The target was a bacterial four-helix bundle protein.

Target sequence: MGNYLSFEETPVWKKAHALILDIYKFTSKFPKEEQFALTSQLRRAAVSIEANIAESFGRFHFPDRLNFFYHARGSLEETKSHLLLSKDLGYLNQEDFGRLRSSAEQIGMDLNRVIATTRSKKDEQ

Starting minibinder sequence: DLERKIEIAKQIARDYVEEGYSEDDLIIDVALFASSSDTSDEELEEIAEAALAEFRRAKRARR

Predicted starting complex, target first:
């Protein structure tokens, strides 16, 4: 059975982690002039997705625990914006952009389901 | 499958009663466990409801 309380065992964290690894792989090939601009901004936004999910595990018993999932969702939208820019600048081809966008959309669905289920059950209390 | 996910969620609920964790933490963690794309919204609702019912049952039993 194992302890399911660890953040790295959750499906949404695993998906975010996989997306981040792909982003590092693709951004390593971006033009060098982007190193401290788009590359750095995209990587930071993506890393924040999983960081907020993990941080919620340090906030048991806090009434604001859900806020970390809202922040993760915000960072996910920022990541999508940077990915779209990367495609439009020609740094990602359409096929690679499509795969990354699909991965991001699945993470968003998982985050929205966590938030919605939690709010729904609290409202029924 | 769904039956297995429900049993895992019920065990989490029982563990949370024993550890003194809240219903809010339970609901969040059960949703995190079961929110993957291979679980339908209906299935997720059923898993969460079963966990909550089990938590409340186990808490009453400790009185």

All structures described here were predicted, and every judgement of binding was computed from them rather than measured.

## Design 1

The first design combined Y21->L, D25->G, F33->D and E43->D. Y21 and D25 had rested against target F60, with D25 also bonding to target H61 and R65, while F33 met target Y4 and E43 had no stable partner. The binder's predicted affinity fell, and no reliable complex emerged. Removing two aromatic contacts and a salt bridge together was probably too costly. The starting sequence remained the working design.

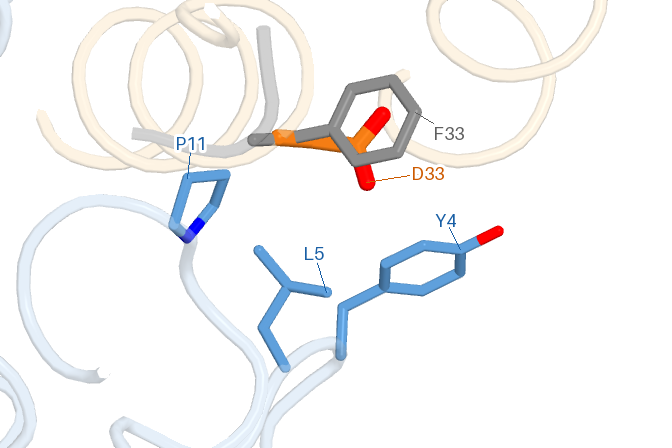
F33->D beside target Y4, L5 and P11, with the old side chain in gray, the new one in orange and target residues in blue. Throughout, dashed lines are the polar contacts of just the one model drawn; the discussion ignores those that don't recur across predictions.

## Design 2

E49->D shortened an acid in the binder's third helix that formed a salt bridge with target K121 near target E124. In the prediction, this seemed to help binding, and it was carried forward. Aspartate kept both the bridge and the like-charged neighbour, so the contacts did not explain the gain.

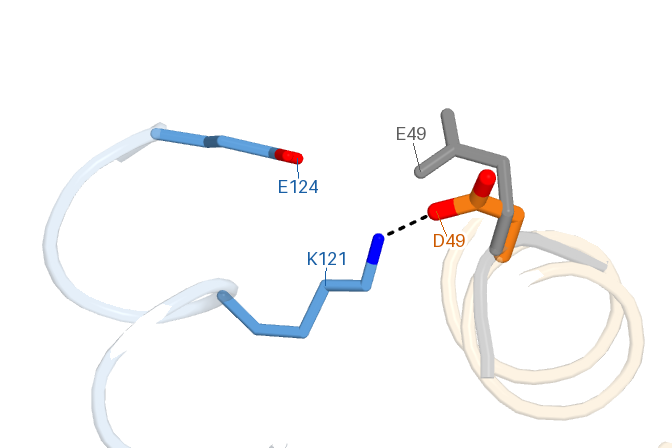
E49->D beside target K121 and E124.

## Design 3

S40->E altered a loop residue whose backbone hydrogen-bonded to target R113, and E45->W replaced another acid paired with target K121. The pair rendered the binder less potent in the model and was dropped. W45 lay against target S120, K121 and E124, but this apparently could not repay the lost salt bridge and the hydrogen bonds lost at target R113 and Q125.

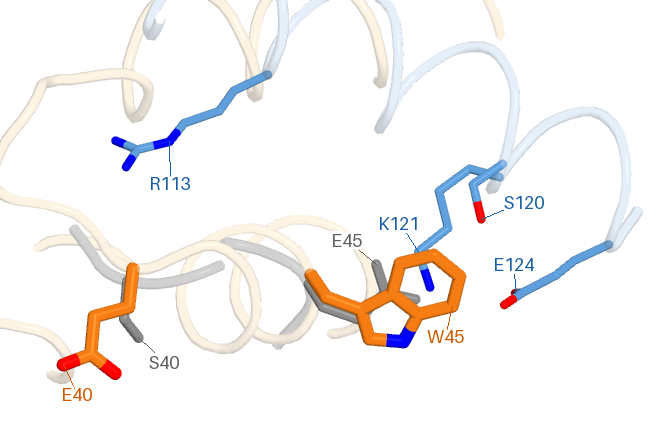
E45->W and S40->E with target R113, S120, K121 and E124.

## Design 4

E23->K removed a hydrogen-bond partner of target Q125, while E45->Q, D49->I and L52->Q replaced two acids and a leucine surrounding target K121. With these changes, computed affinity declined, and none was kept. K23 made no lasting contact. Target K121 still met both glutamines and grazed I49, but losing both salt bridges probably weakened its attachment.

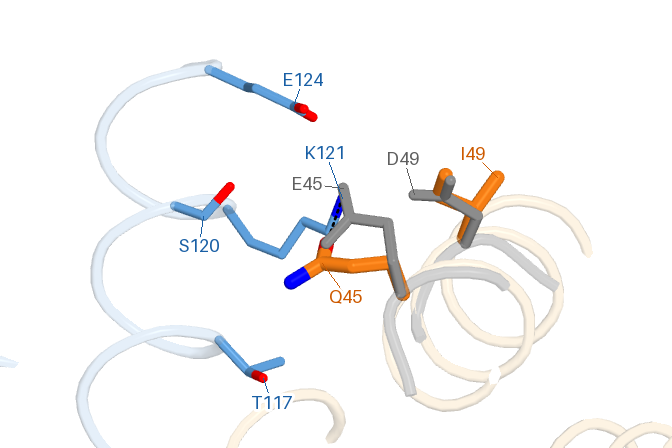
E45->Q and D49->I with target T117, S120, K121 and E124.

## Design 5

D25->P and I28->L changed the binder's second helix, where D25 had contacted target F60 and R65, and I28 target F62, R65, F69 and T118. The pair seemed to hurt predicted binding severely and was discarded. The binder could not be placed with confidence. Proline may have distorted the helix besides removing a salt bridge, although leucine's share was unknown.

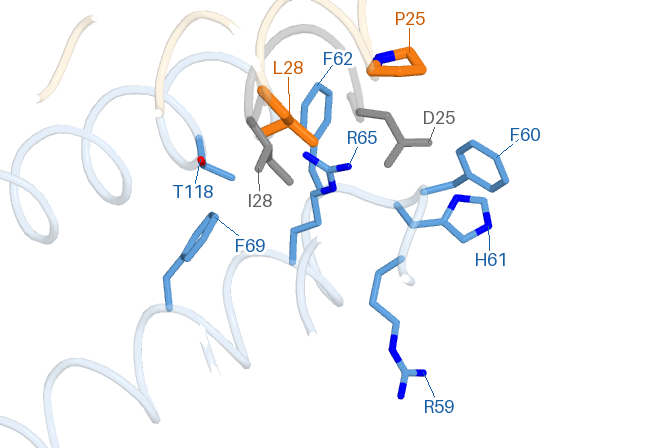
I28->L and D25->P with target F60, F62, R65, F69 and T118.

## Design 6

S35->Y, S36->N, T39->W and S40->W enlarged four loop residues. S35 had grazed target D110, R113 and V114, the others had bonded to target R113 through their backbones, and S36 also met target P11. The mutations left the binder far less potent in the prediction, with no dependable binding mode, and were rejected. So much bulk probably disturbed the loop's fit around that arginine.

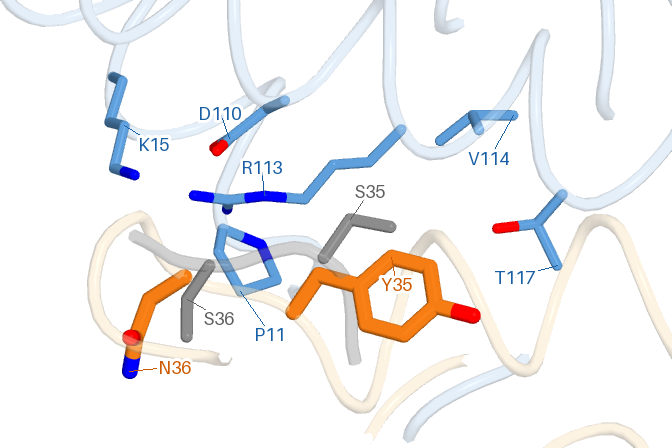
S36->N and S35->Y with target P11, D110, R113 and V114.

## Design 7

E19->N and D24->Q replaced two acids with amides. E19 had hydrogen-bonded to the backbone of target M1, and D24 had leaned on target F62. Modelled affinity held roughly steady, and the working design was unchanged. N19 lost the bond and Q24 only skimmed the target, suggesting that neither original contact was essential.

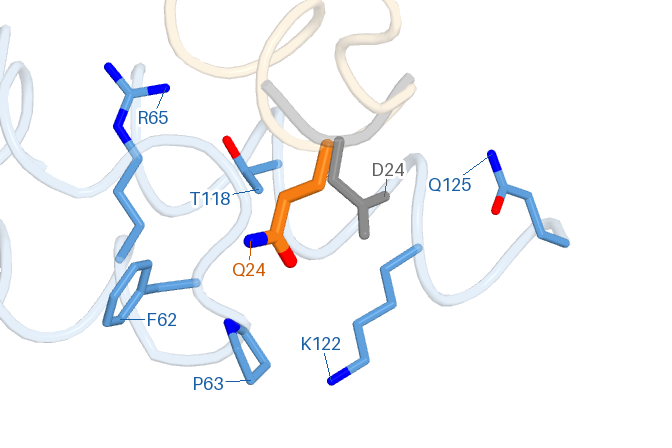
D24->Q with target F62, P63, R65 and T118.

## Design 8

S35->V changed the serine lying loosely against target D110, R113 and V114, and R63->Q changed the binder's last residue, which had no stable contact. Together they appeared to help computed binding, and both were retained. V35 now packed against all three residues, while Q63 remained free. A compact hydrophobic group plausibly filled space that serine left open, though valine was not tested alone.

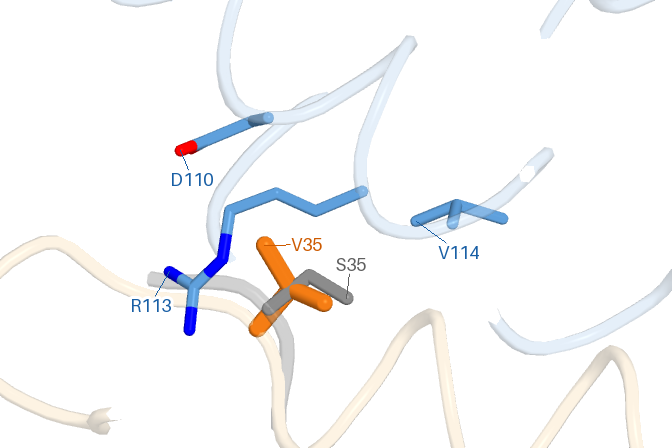
S35->V with target D110, R113 and V114.

## Design 9

This design introduced Y16->M, D29->Y, S36->W and D41->E. All four original residues engaged target arginines: Y16 bonded to R59, D29 to R59 and R65, and S36 and D41 to R113. The set made the modelled binder much less potent and was abandoned. No trustworthy complex was obtained, perhaps because large aromatic groups disrupted these polar pairings.

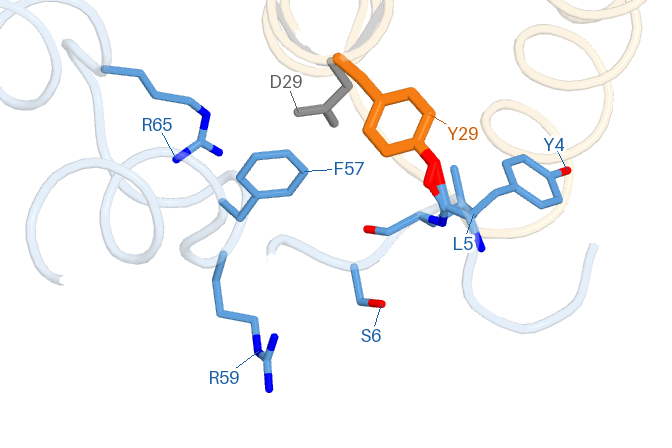
D29->Y with target L5, F57, R59 and R65.

## Design 10

A31->Q enlarged a second-helix alanine that sat against target V114 and T117. Through this single change, predicted affinity dropped, so alanine stayed. Glutamine touched the same residues, but F33 lost target L5 and S36 lost target P11. The longer polar side chain may have pushed closely fitting surfaces apart.

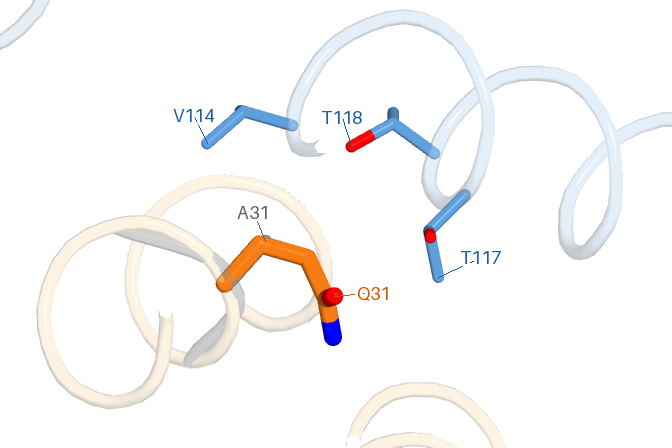
A31->Q with target V114, T117 and T118.

## Design 11

I28->V trimmed the residue lying against target F62, R65, F69 and T118, and S37->D added charge to a loop position that brushed target K15. The prediction suggested that these helped binding, and both entered the working design. V28 kept all its partners but target T118, while D37 formed a salt bridge with target K15 despite the nearby target D110. Either the bridge or an easier fit could have been responsible.

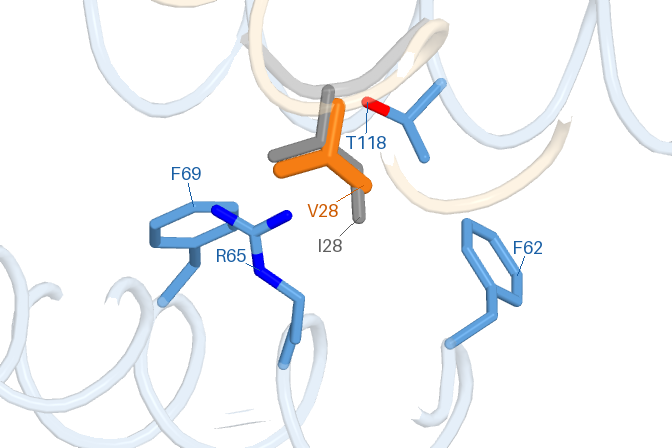
I28->V with target F62, R65, F69 and T118.

## Design 12

V28->Y put an aromatic ring where valine met target F62, R65 and F69. It lowered the binder's expected potency and was not adopted. Tyrosine lost target F62 but reached target S56, L66 and T118, hydrogen-bonding to S56 and the R65 backbone. Wider contact thus brought no benefit, possibly because the ring crowded a site suited to a smaller group.

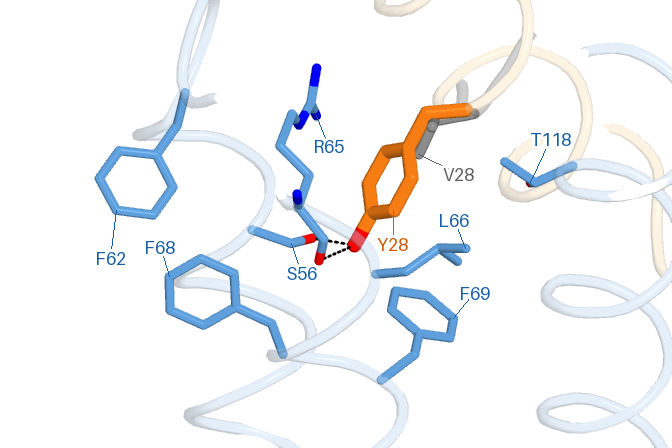
V28->Y with target S56, R65, L66, F69 and T118.

## Design 13

D24->E lengthened an acid that touched target F62 and paired with target K122, and V28->T introduced a hydroxyl among target F62, R65 and F69. So modified, the binder lost predicted affinity, and the pair was set aside. Both positions lost target F62, and E24 touched target K122 without a salt bridge. Acid length, hydrophobicity at position 28, or both may have mattered.

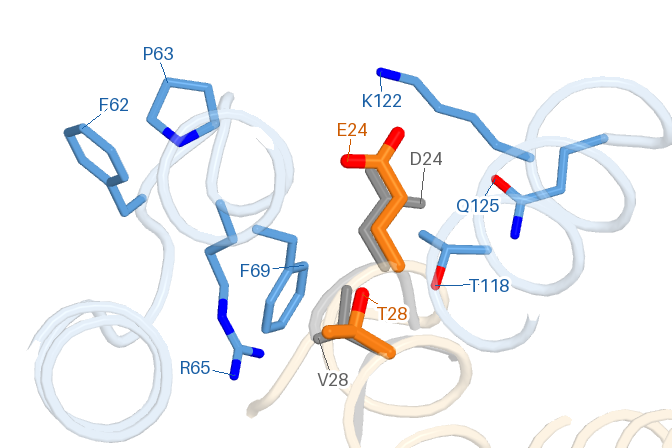
V28->T and D24->E with target F62, R65, F69 and K122.

## Design 14

D25->G and D29->P removed two salt bridges to target R65, along with the side chain resting on target F60. They seemed to harm binding in the model and were not kept. G25 made no stable contact, P29 met target F57, and V28 lost target F62. Beyond the missing charges, glycine and proline probably destabilised the second helix.

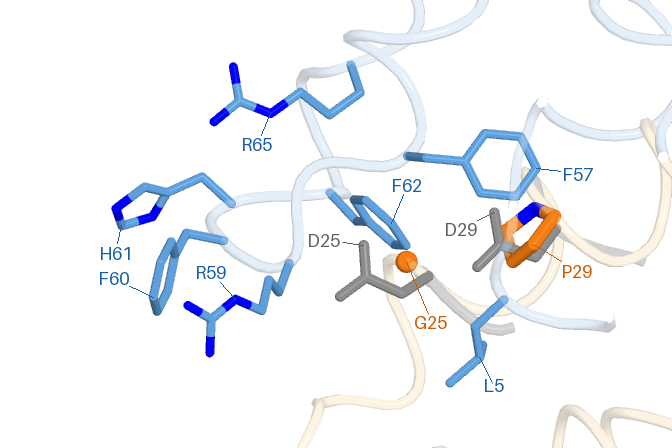
D29->P and D25->G with target F57, F60 and R65.

## Design 15

E19->N and E43->D altered residues then lacking stable target contacts, while A48->M extended an alanine touching target K121. The three rendered the binder more potent in the prediction and were carried forward. M48 still met that lysine, V28 regained target T118, and A31 lost target T117. Methionine may have covered the lysine's aliphatic stem better, but its effect was not isolated.

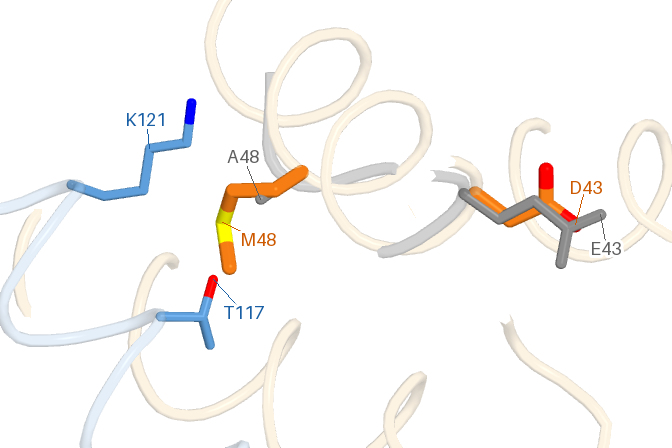
A48->M and E43->D with target T117 and K121.

## Design 16

I12->L and L26->V changed residues without steady partners, while D25->Q and E45->D changed acids paired with target R65 and K121, respectively. Computed affinity rose, and all four were retained. L12 settled against target M1, Y4 and L5, and Y16 and D29 also engaged target L5. D45 kept its bridge while escaping target E124, whereas Q25 only brushed target F60 and R65. Better packing at the target's N-terminus and less repulsion plausibly outweighed the lost bridge and lost packing at target V114 and T118.

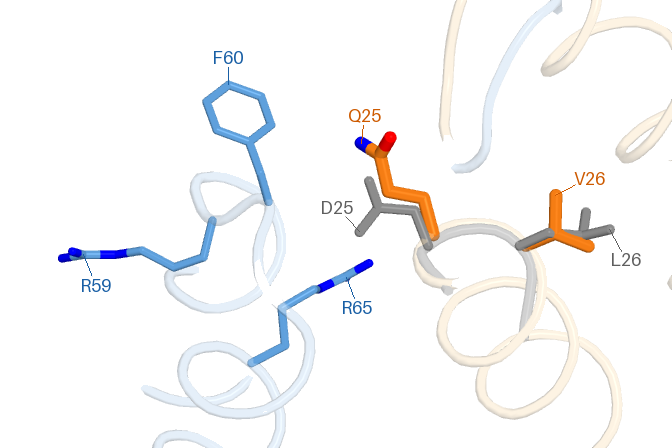
D25->Q and L26->V with target R59, F60 and R65.

## Design 17

D15->N, D29->V and M48->D replaced residues touching target N3, L5 and K121, respectively, with D29 also bridging to target R65. The combination appeared to impair predicted binding and was rejected. N15 gained a hydrogen bond to target N3, D48 gained one to target T117, and V29 met target L5 and F57. Losing the R65 bridge and the bond from Y16 to target L5 may have counted for more.

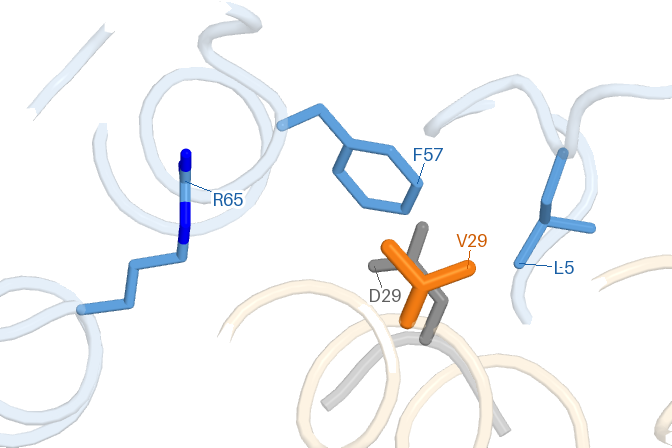
D29->V with target L5, F57 and R65.

## Design 18

E23->V, Q25->M, I27->F and S40->L introduced hydrophobic side chains. E23 had bonded to target Q125, I27 had rested on target T118 and K121, and the other two made only glancing contacts. The mutations made the binder less potent in the model and were dropped. M25 packed against target F60 and R65, F27 exchanged target T118 for Q125, and L40 grazed target R113. The new packing apparently did not offset the lost T118 contact and E23 hydrogen bond.

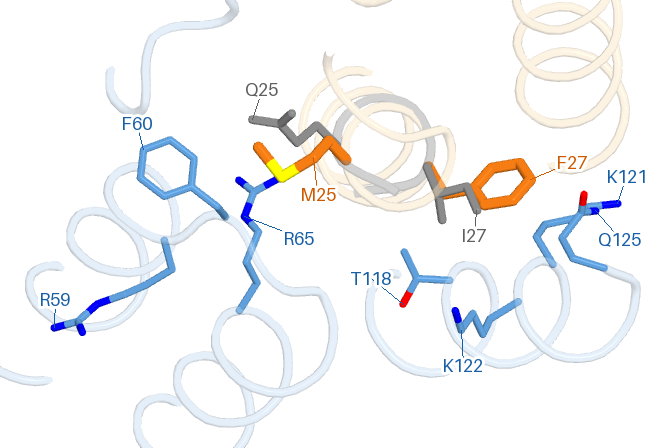
I27->F and Q25->M with target F60, R65, T118, K121 and Q125.

## What the predictions favored

Design 16 was the best overall and was predicted to bind far better than the start. It carried I12->L, E19->N, D25->Q, L26->V, I28->V, S35->V, S37->D, E43->D, E45->D, A48->M, E49->D and R63->Q.

Final sequence: DLERKIEIAKQLARDYVENGYSEDQVIVDVALFAVSDDTSDEDLDEIMDAALAEFRRAKRARQ

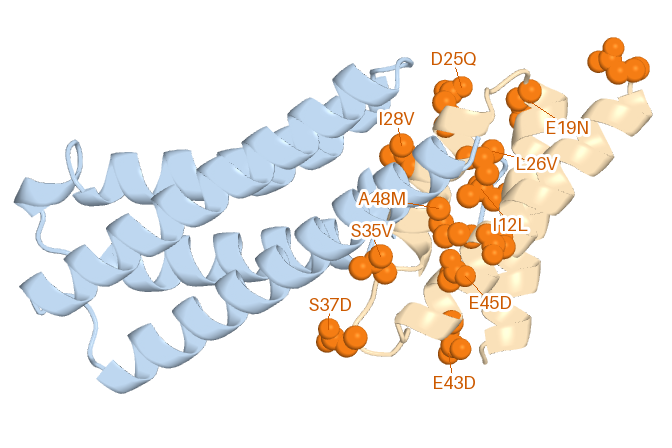
The final complex, with the target in pale blue, the binder in pale orange and side chains that differ from the start as orange spheres.

The predictions favored a compact hydrophobic centre: binder V28 against target F62 and F69, L32 against target F57, F69 and V114, I27 against target T118, and V35 beside target V114, with a small residue at 31. Binder L12, Y16 and F33 covered the target's N-terminus.

Around this centre, they favored aspartates facing basic residues. Binder D24, D29, D37 and D41 paired with target K122, R65, K15 and R113, respectively, while D45 and D49 flanked target K121, supported by the nonpolar M48 and L52. The loop backbone also held target R113, and binder E23 bonded to target Q125. An acid at binder position 25 was dispensable.

Tyrosine at 28 and glutamine at 31 were each disfavored alone. Combined mutations also argued against proline or glycine in the second helix, bulky aromatics in the following loop, and removal of the acids at 29, 45 and 49.